User: The target is a GNAT family N-acetyltransferase: MSEIKPVSLLERRRFALEDDGMIIGAAHFRDFEGATGIERIFFHTTVDEEYGGQGLASTMVKFALENTIASGAKIVAVCPYVKNYVAKHREYDQHLVQPTKAHLDILPRD

The starting nanobody, numbered sequentially along its chain, is: QVQLVESGGGLVQVGGSLRLSCVVSGSSFSLNYIGWYRQAPGKRREMVADILGDGDTDYAGSVKGRFTISRDNAKKTSYLQMNNVKPEDTGVYYCRLDGVTIYWGQGTQVTVSS

All structures and binding effects here are computed predictions, not measurements.

Would you keep or drop a candidate with D to E at position 54 and D to N at position 58?

Model: Either way; predicted binding is about the same, so the starting design stays as the parent. In a different pose, CDR2 residue 54 trades salt bridges with target R13 and R30 for one with R14 and a hydrogen bond to H28. Residue 58 leaves target R12.

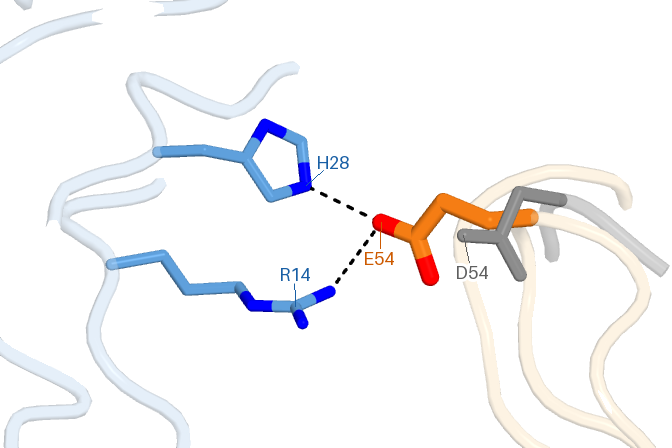
D to E at position 54 in the new pose, with the old side chain gray, the new one orange, and target R14 and H28 blue. Here and below, any dashes link polar atoms that lie close in one sampled model; the text follows the consensus of the predictions, so the two can differ.

User: Tell me if L to D at position 52 compromises binding.

Model: Yes, predicted binding is severely compromised. L52 in CDR2 only grazes target R13 and R14, yet aspartate leaves no reliable pose. Those light contacts don't explain the loss.

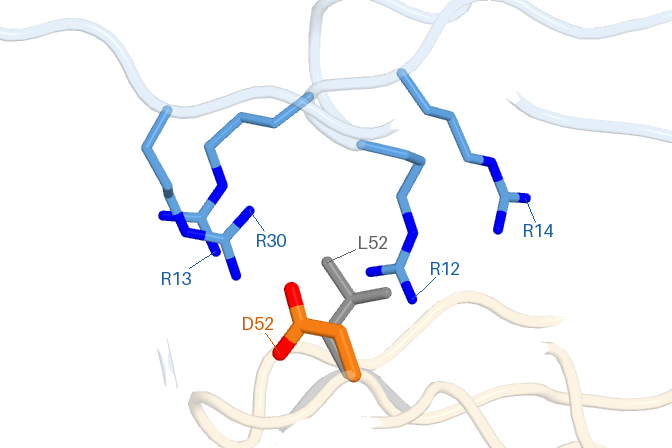
L to D at position 52, overlaid on the parent's pose near target R12, R13, R14 and R30.

User: Evaluate D to Y at position 50 with D to L at position 98: better binder, worse binder, or equivalent?

Model: A much worse binder is predicted. In the parent, CDR2's D50 pairs with target R12 and R14, while CDR3's D98 makes a backbone hydrogen bond to target H44 and rests against T46. The candidate cannot be placed reliably, and either mutation could be responsible.

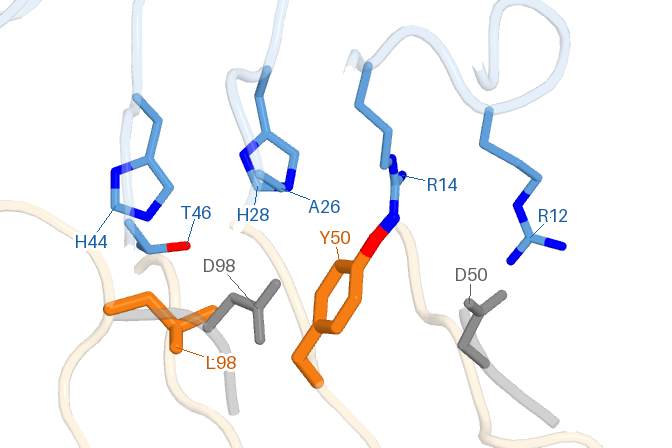
D to Y at position 50 and D to L at position 98, with target R12, R14, H44 and T46.

User: Would you expect F to K at position 29 to destabilise the complex?

Model: No, it is predicted to be stabilised, and this becomes the parent. F29 in CDR1 merely brushes target D110, whereas the positive lysine forms a salt bridge with it, probably explaining the gain. Binder Y33 also exchanges target R14 for H44.

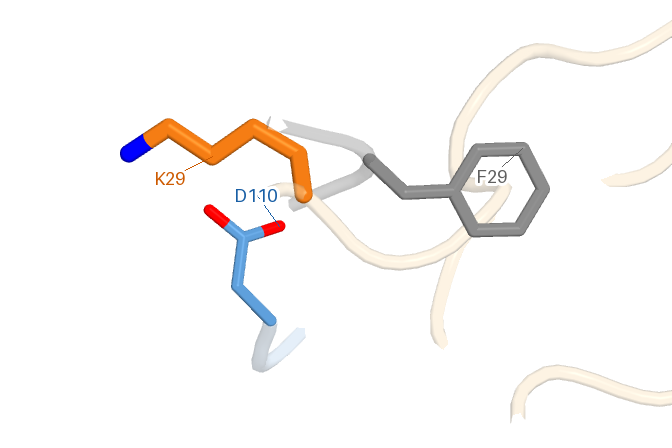
F to K at position 29 in the new pose, beside target D110.

User: Would you keep or drop L to D at position 52 with T to P at position 101?

Model: Drop it; predicted binding suffers badly. The parent's L52 skims target R14, and its CDR3 residue T101 hydrogen-bonds to the backbone of target V47 and E49. No dependable pose emerges, as happened with D52 alone, so proline's share is unclear.

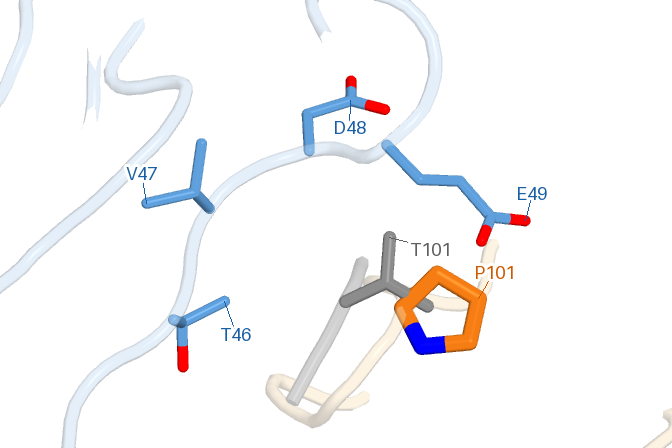
T to P at position 101, overlaid on the parent's pose near target T46 through E49.

User: Tell me if L to I at position 52 with T to A at position 57 compromises binding.

Model: It doesn't; predicted binding strengthens, and both CDR2 mutations carry forward. Where leucine grazes target R14, isoleucine settles against H28, and binder D50 gains a salt bridge with target R12. Residue 57 has no lasting contact either way, so isoleucine's shape is the likelier cause, though neither mutation is isolated.

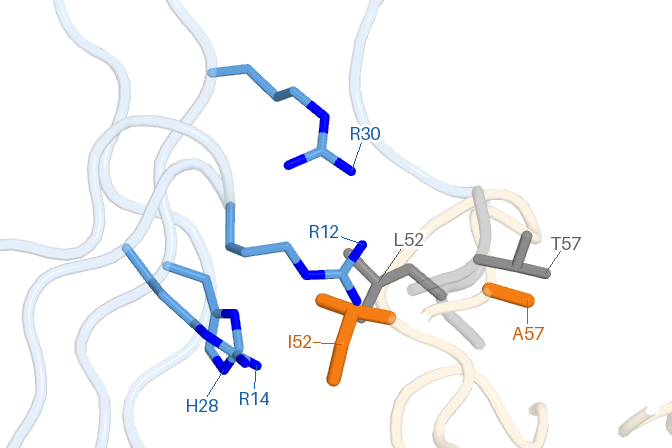
L to I at position 52 and T to A at position 57, with target R12, R14, H28 and R30.

User: Is V to G at position 100 better, worse, or equivalent?

Model: Much worse, by prediction. V100 in CDR3 shares a backbone hydrogen bond with target V47. Glycine keeps no steady contact, the pose shifts, and binder Y33 and Y37 leave target H28 and M22. Valine favors an extended backbone, so it may hold a shape that flexible glycine cannot.

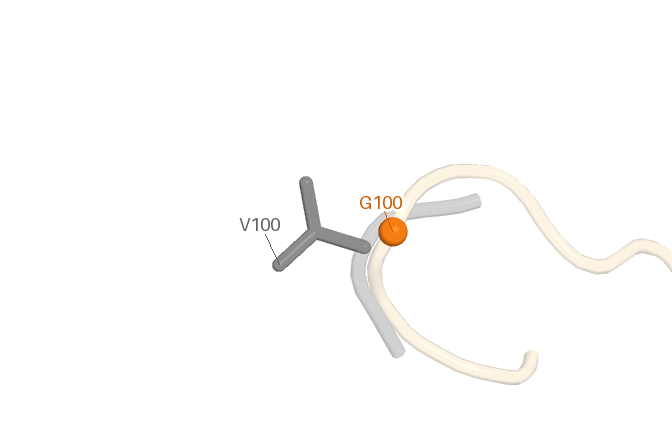
V to G at position 100 in the new pose, with no target residue close enough to draw.

User: Would R to M at position 96 destabilise the complex?

Model: Yes, strong destabilisation is predicted. R96 in CDR3 hydrogen-bonds to the backbone of target I23. Methionine's side chain cannot donate that bond and finds no stable partner, which plausibly explains the loss. Binder Y37 also leaves target M22.

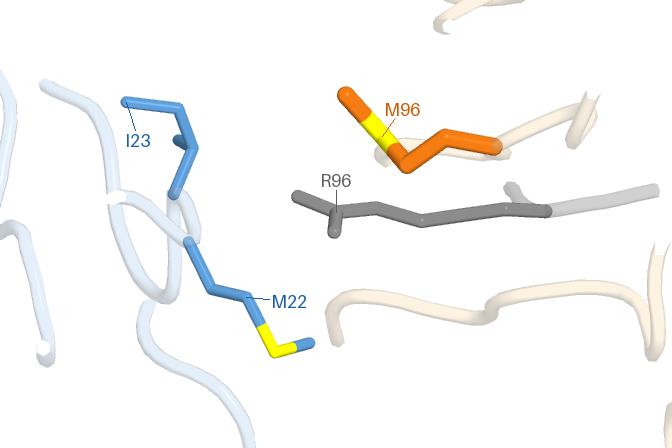
R to M at position 96, beside target M22 and I23.

User: Keep or drop G to V at position 53 with G to Y at position 99?

Model: Drop it; modelled binding falls sharply. In CDR2, V53 presses on target P108, which glycine only brushes. In CDR3, Y99 keeps the backbone bond to target T46 and adds one to H44. Binder I52 loses target H28, but the contacts don't readily explain so large a fall.

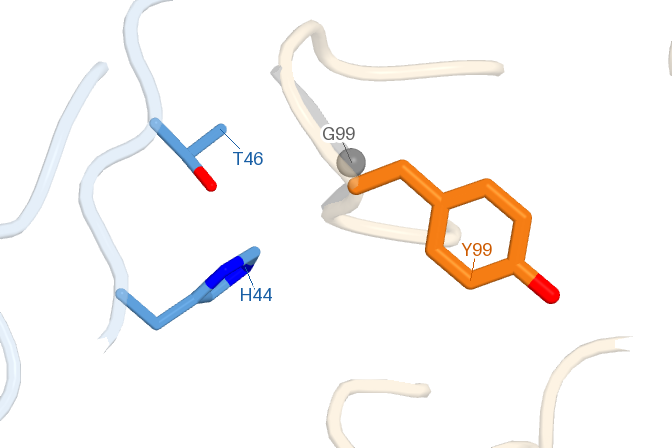
G to Y at position 99, beside target H44 and T46.

User: Does N to I at position 32 with R to M at position 96 compromise binding?

Model: Yes, heavily, in the prediction. CDR1's N32 and CDR3's R96 hydrogen-bond to the target backbone at R109 and I23, and the nonpolar replacements lose both bonds. Binder V100 also loses its bond with target V47. M96 is already damaging alone, so I32's effect is uncertain.

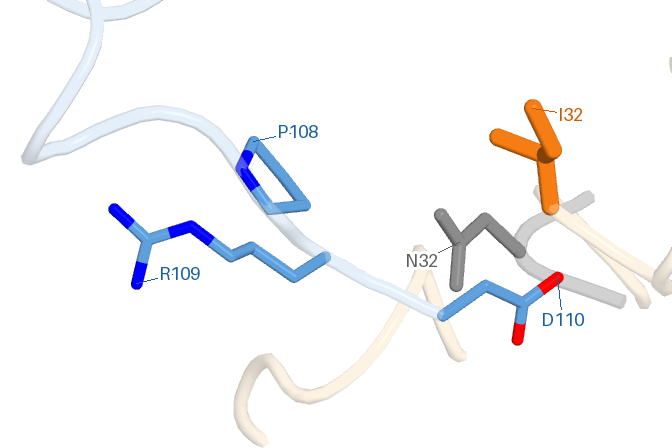
N to I at position 32, near target P108, R109 and D110.

User: Evaluate D to E at position 54 with T to P at position 101: better, worse, or equivalent?

Model: A far worse binder is expected. Residue 54 swaps packing against target P108 for a backbone bond with R109. P101 still touches target E49 but loses the hydrogen bonds to V47 and E49, and the pose shifts. Proline, lacking both a hydroxyl and a backbone NH, is the likelier culprit.

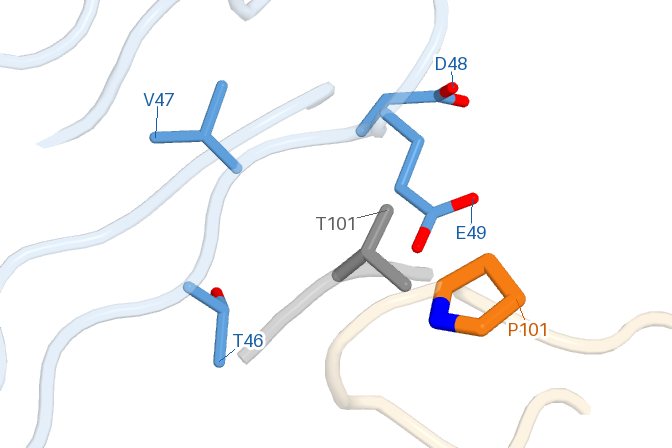
T to P at position 101, beside target T46 through E49.

User: Would you expect I to Y at position 102 to destabilise the complex?

Model: Yes, it is predicted to be less stable. I102 in CDR3 lies against target I24 and D48. Tyrosine also reaches T46 and hydrogen-bonds to the backbone of G25, but binder R96, D98 and Y37 lose contacts with target I23, T46 and M22. The larger ring may displace its neighbours.

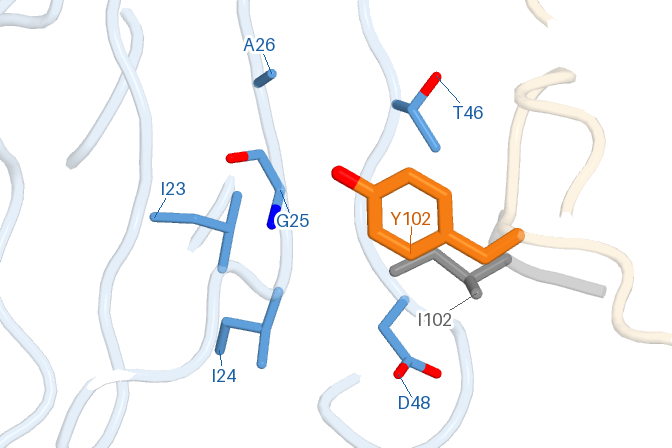
I to Y at position 102, among target I24, G25, T46 and D48.

User: Would you keep or drop K to F at position 29 with L to D at position 31?

Model: Keep it; predicted binding improves, making this the parent. In CDR1, K29 by now only grazes target D110, and L31 has no steady contact. The restored F29 has none either, while D31 sits near the like-charged target D110, so these contacts don't explain the gain. It may come from the shifted pose, where binder Y33 hydrogen-bonds to target H28 and R30, and framework M47 meets target R12.

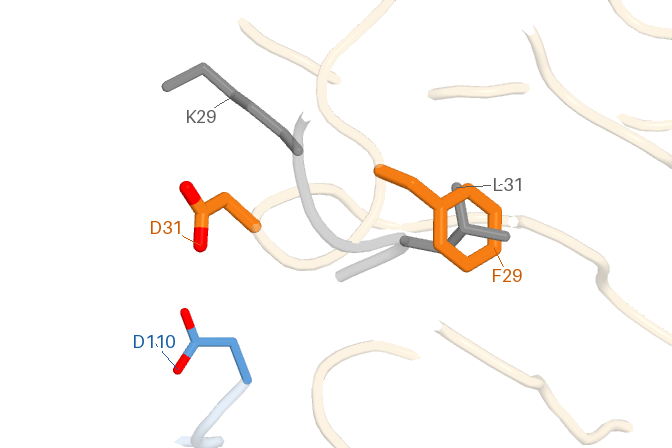
K to F at position 29 and L to D at position 31 in the new pose, with target D110.

User: Tell me if Y to K at position 33 with T to I at position 101 compromises binding.

Model: Yes, predicted binding drops steeply, with no trustworthy pose. Besides its hydrogen bonds, CDR1's Y33 nestles against target H28, F43 and H44. Lysine removes that ring and brings positive charge toward target R30, while isoleucine removes the hydroxyl near target V47 and E49. Both could matter.

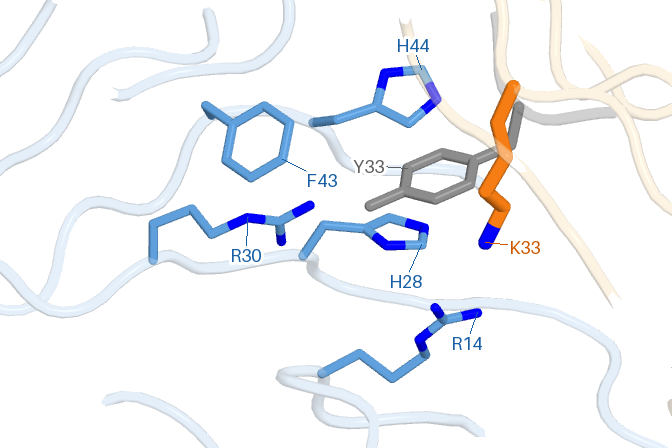
Y to K at position 33, with target H28, R30, F43 and H44.

User: Is I to N at position 52 with T to P at position 101 better, worse, or equivalent?

Model: Far worse, as modelled. N52 preserves the contact with target P108, but P101 again loses the hydrogen bonds to target V47 and E49, and binder D58 loses its salt bridge with target R13. Proline is a recurring suspect, though never tested alone.

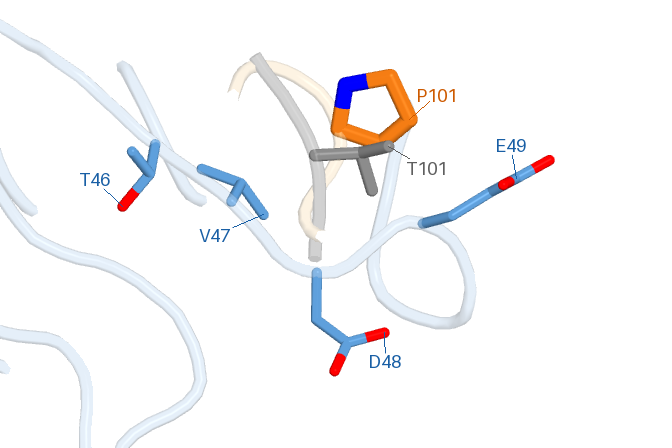
T to P at position 101, with target T46, V47, D48 and E49.

User: On this parent, would D to E at position 54 with D to N at position 58 destabilise the complex?

Model: Yes, destabilisation is predicted. E54 retains the backbone bond with target R109. However, D58 now lies against target R12 and pairs with R13 and R14, which neutral asparagine only skims. Those salt bridges may explain why mutations tolerated in the starting design are costly here.

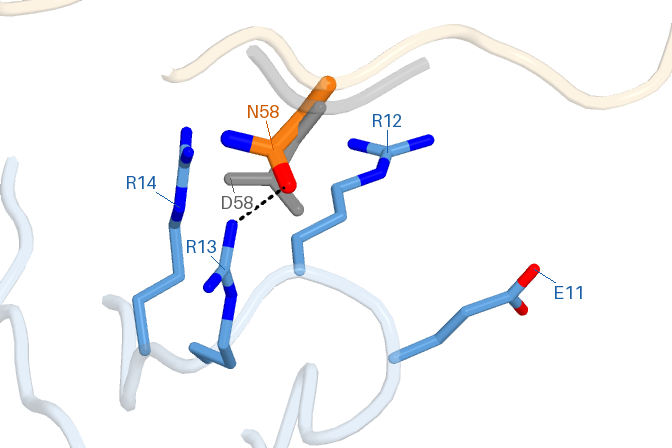
D to N at position 58, near target E11 through R14.

User: Keep or drop Y to K at position 33 with D to S at position 98?

Model: Drop it; computed binding suffers greatly. The parent's Y33 engages target H28, R30, F43 and H44, and its D98 meets target H44 and T46. As with the other K33 candidate, no reliable pose emerges, which points to the lost tyrosine without clearing S98.

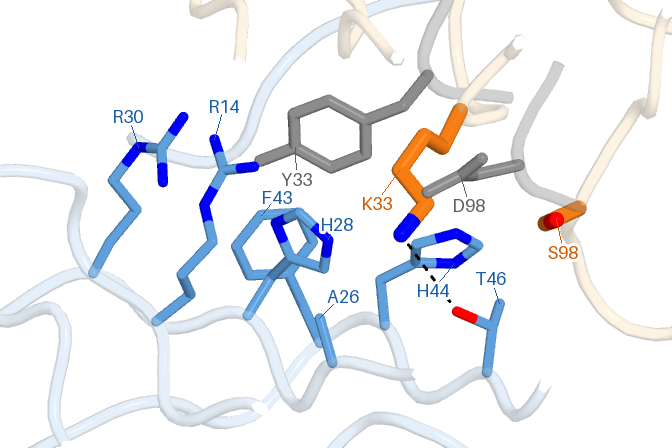
Y to K at position 33 and D to S at position 98, with target H28, R30, F43, H44 and T46.

User: Which design is best overall, and what does this target want?

Model: The best carries L to D at position 31, L to I at position 52 and T to A at position 57. Its modelled interface is confident, and it is predicted to bind far better than the start: QVQLVESGGGLVQVGGSLRLSCVVSGSSFSDNYIGWYRQAPGKRREMVADIIGDGDADYAGSVKGRFTISRDNAKKTSYLQMNNVKPEDTGVYYCRLDGVTIYWGQGTQVTVSS

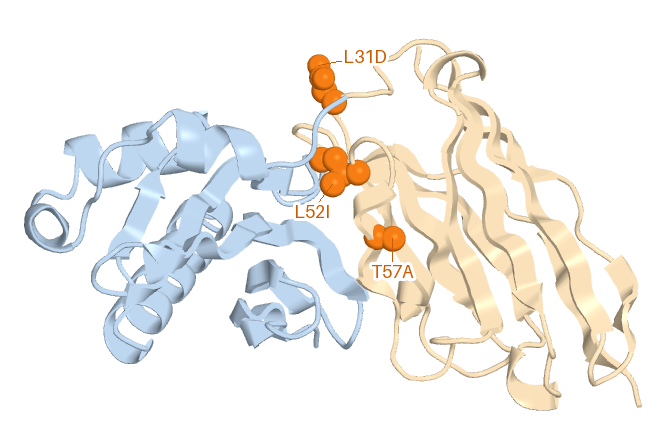
The final complex, with the target pale blue, the binder pale orange, and side chains differing from the start as orange spheres.

The predictions favor a CDR3 that hydrogen-bonds along the target's backbone: arginine at 96 reaching target I23, and D98, G99, V100 and T101 following the target from H44 to E49. Beside them, binder I102 and W104 provide hydrophobic cover for target I24 and M22.

They also favor acidic side chains at binder positions 50, 56 and 58 facing target R13, R14 and R30, tyrosine at 33 against target H28, F43 and H44, and a hydrophobic residue at 52.

They disfavor aspartate at 52, methionine at 96, glycine at 100 and tyrosine at 102. Paired mutations also argue against lysine at 33, proline at 101, and removing the charge at 58 once it forms salt bridges.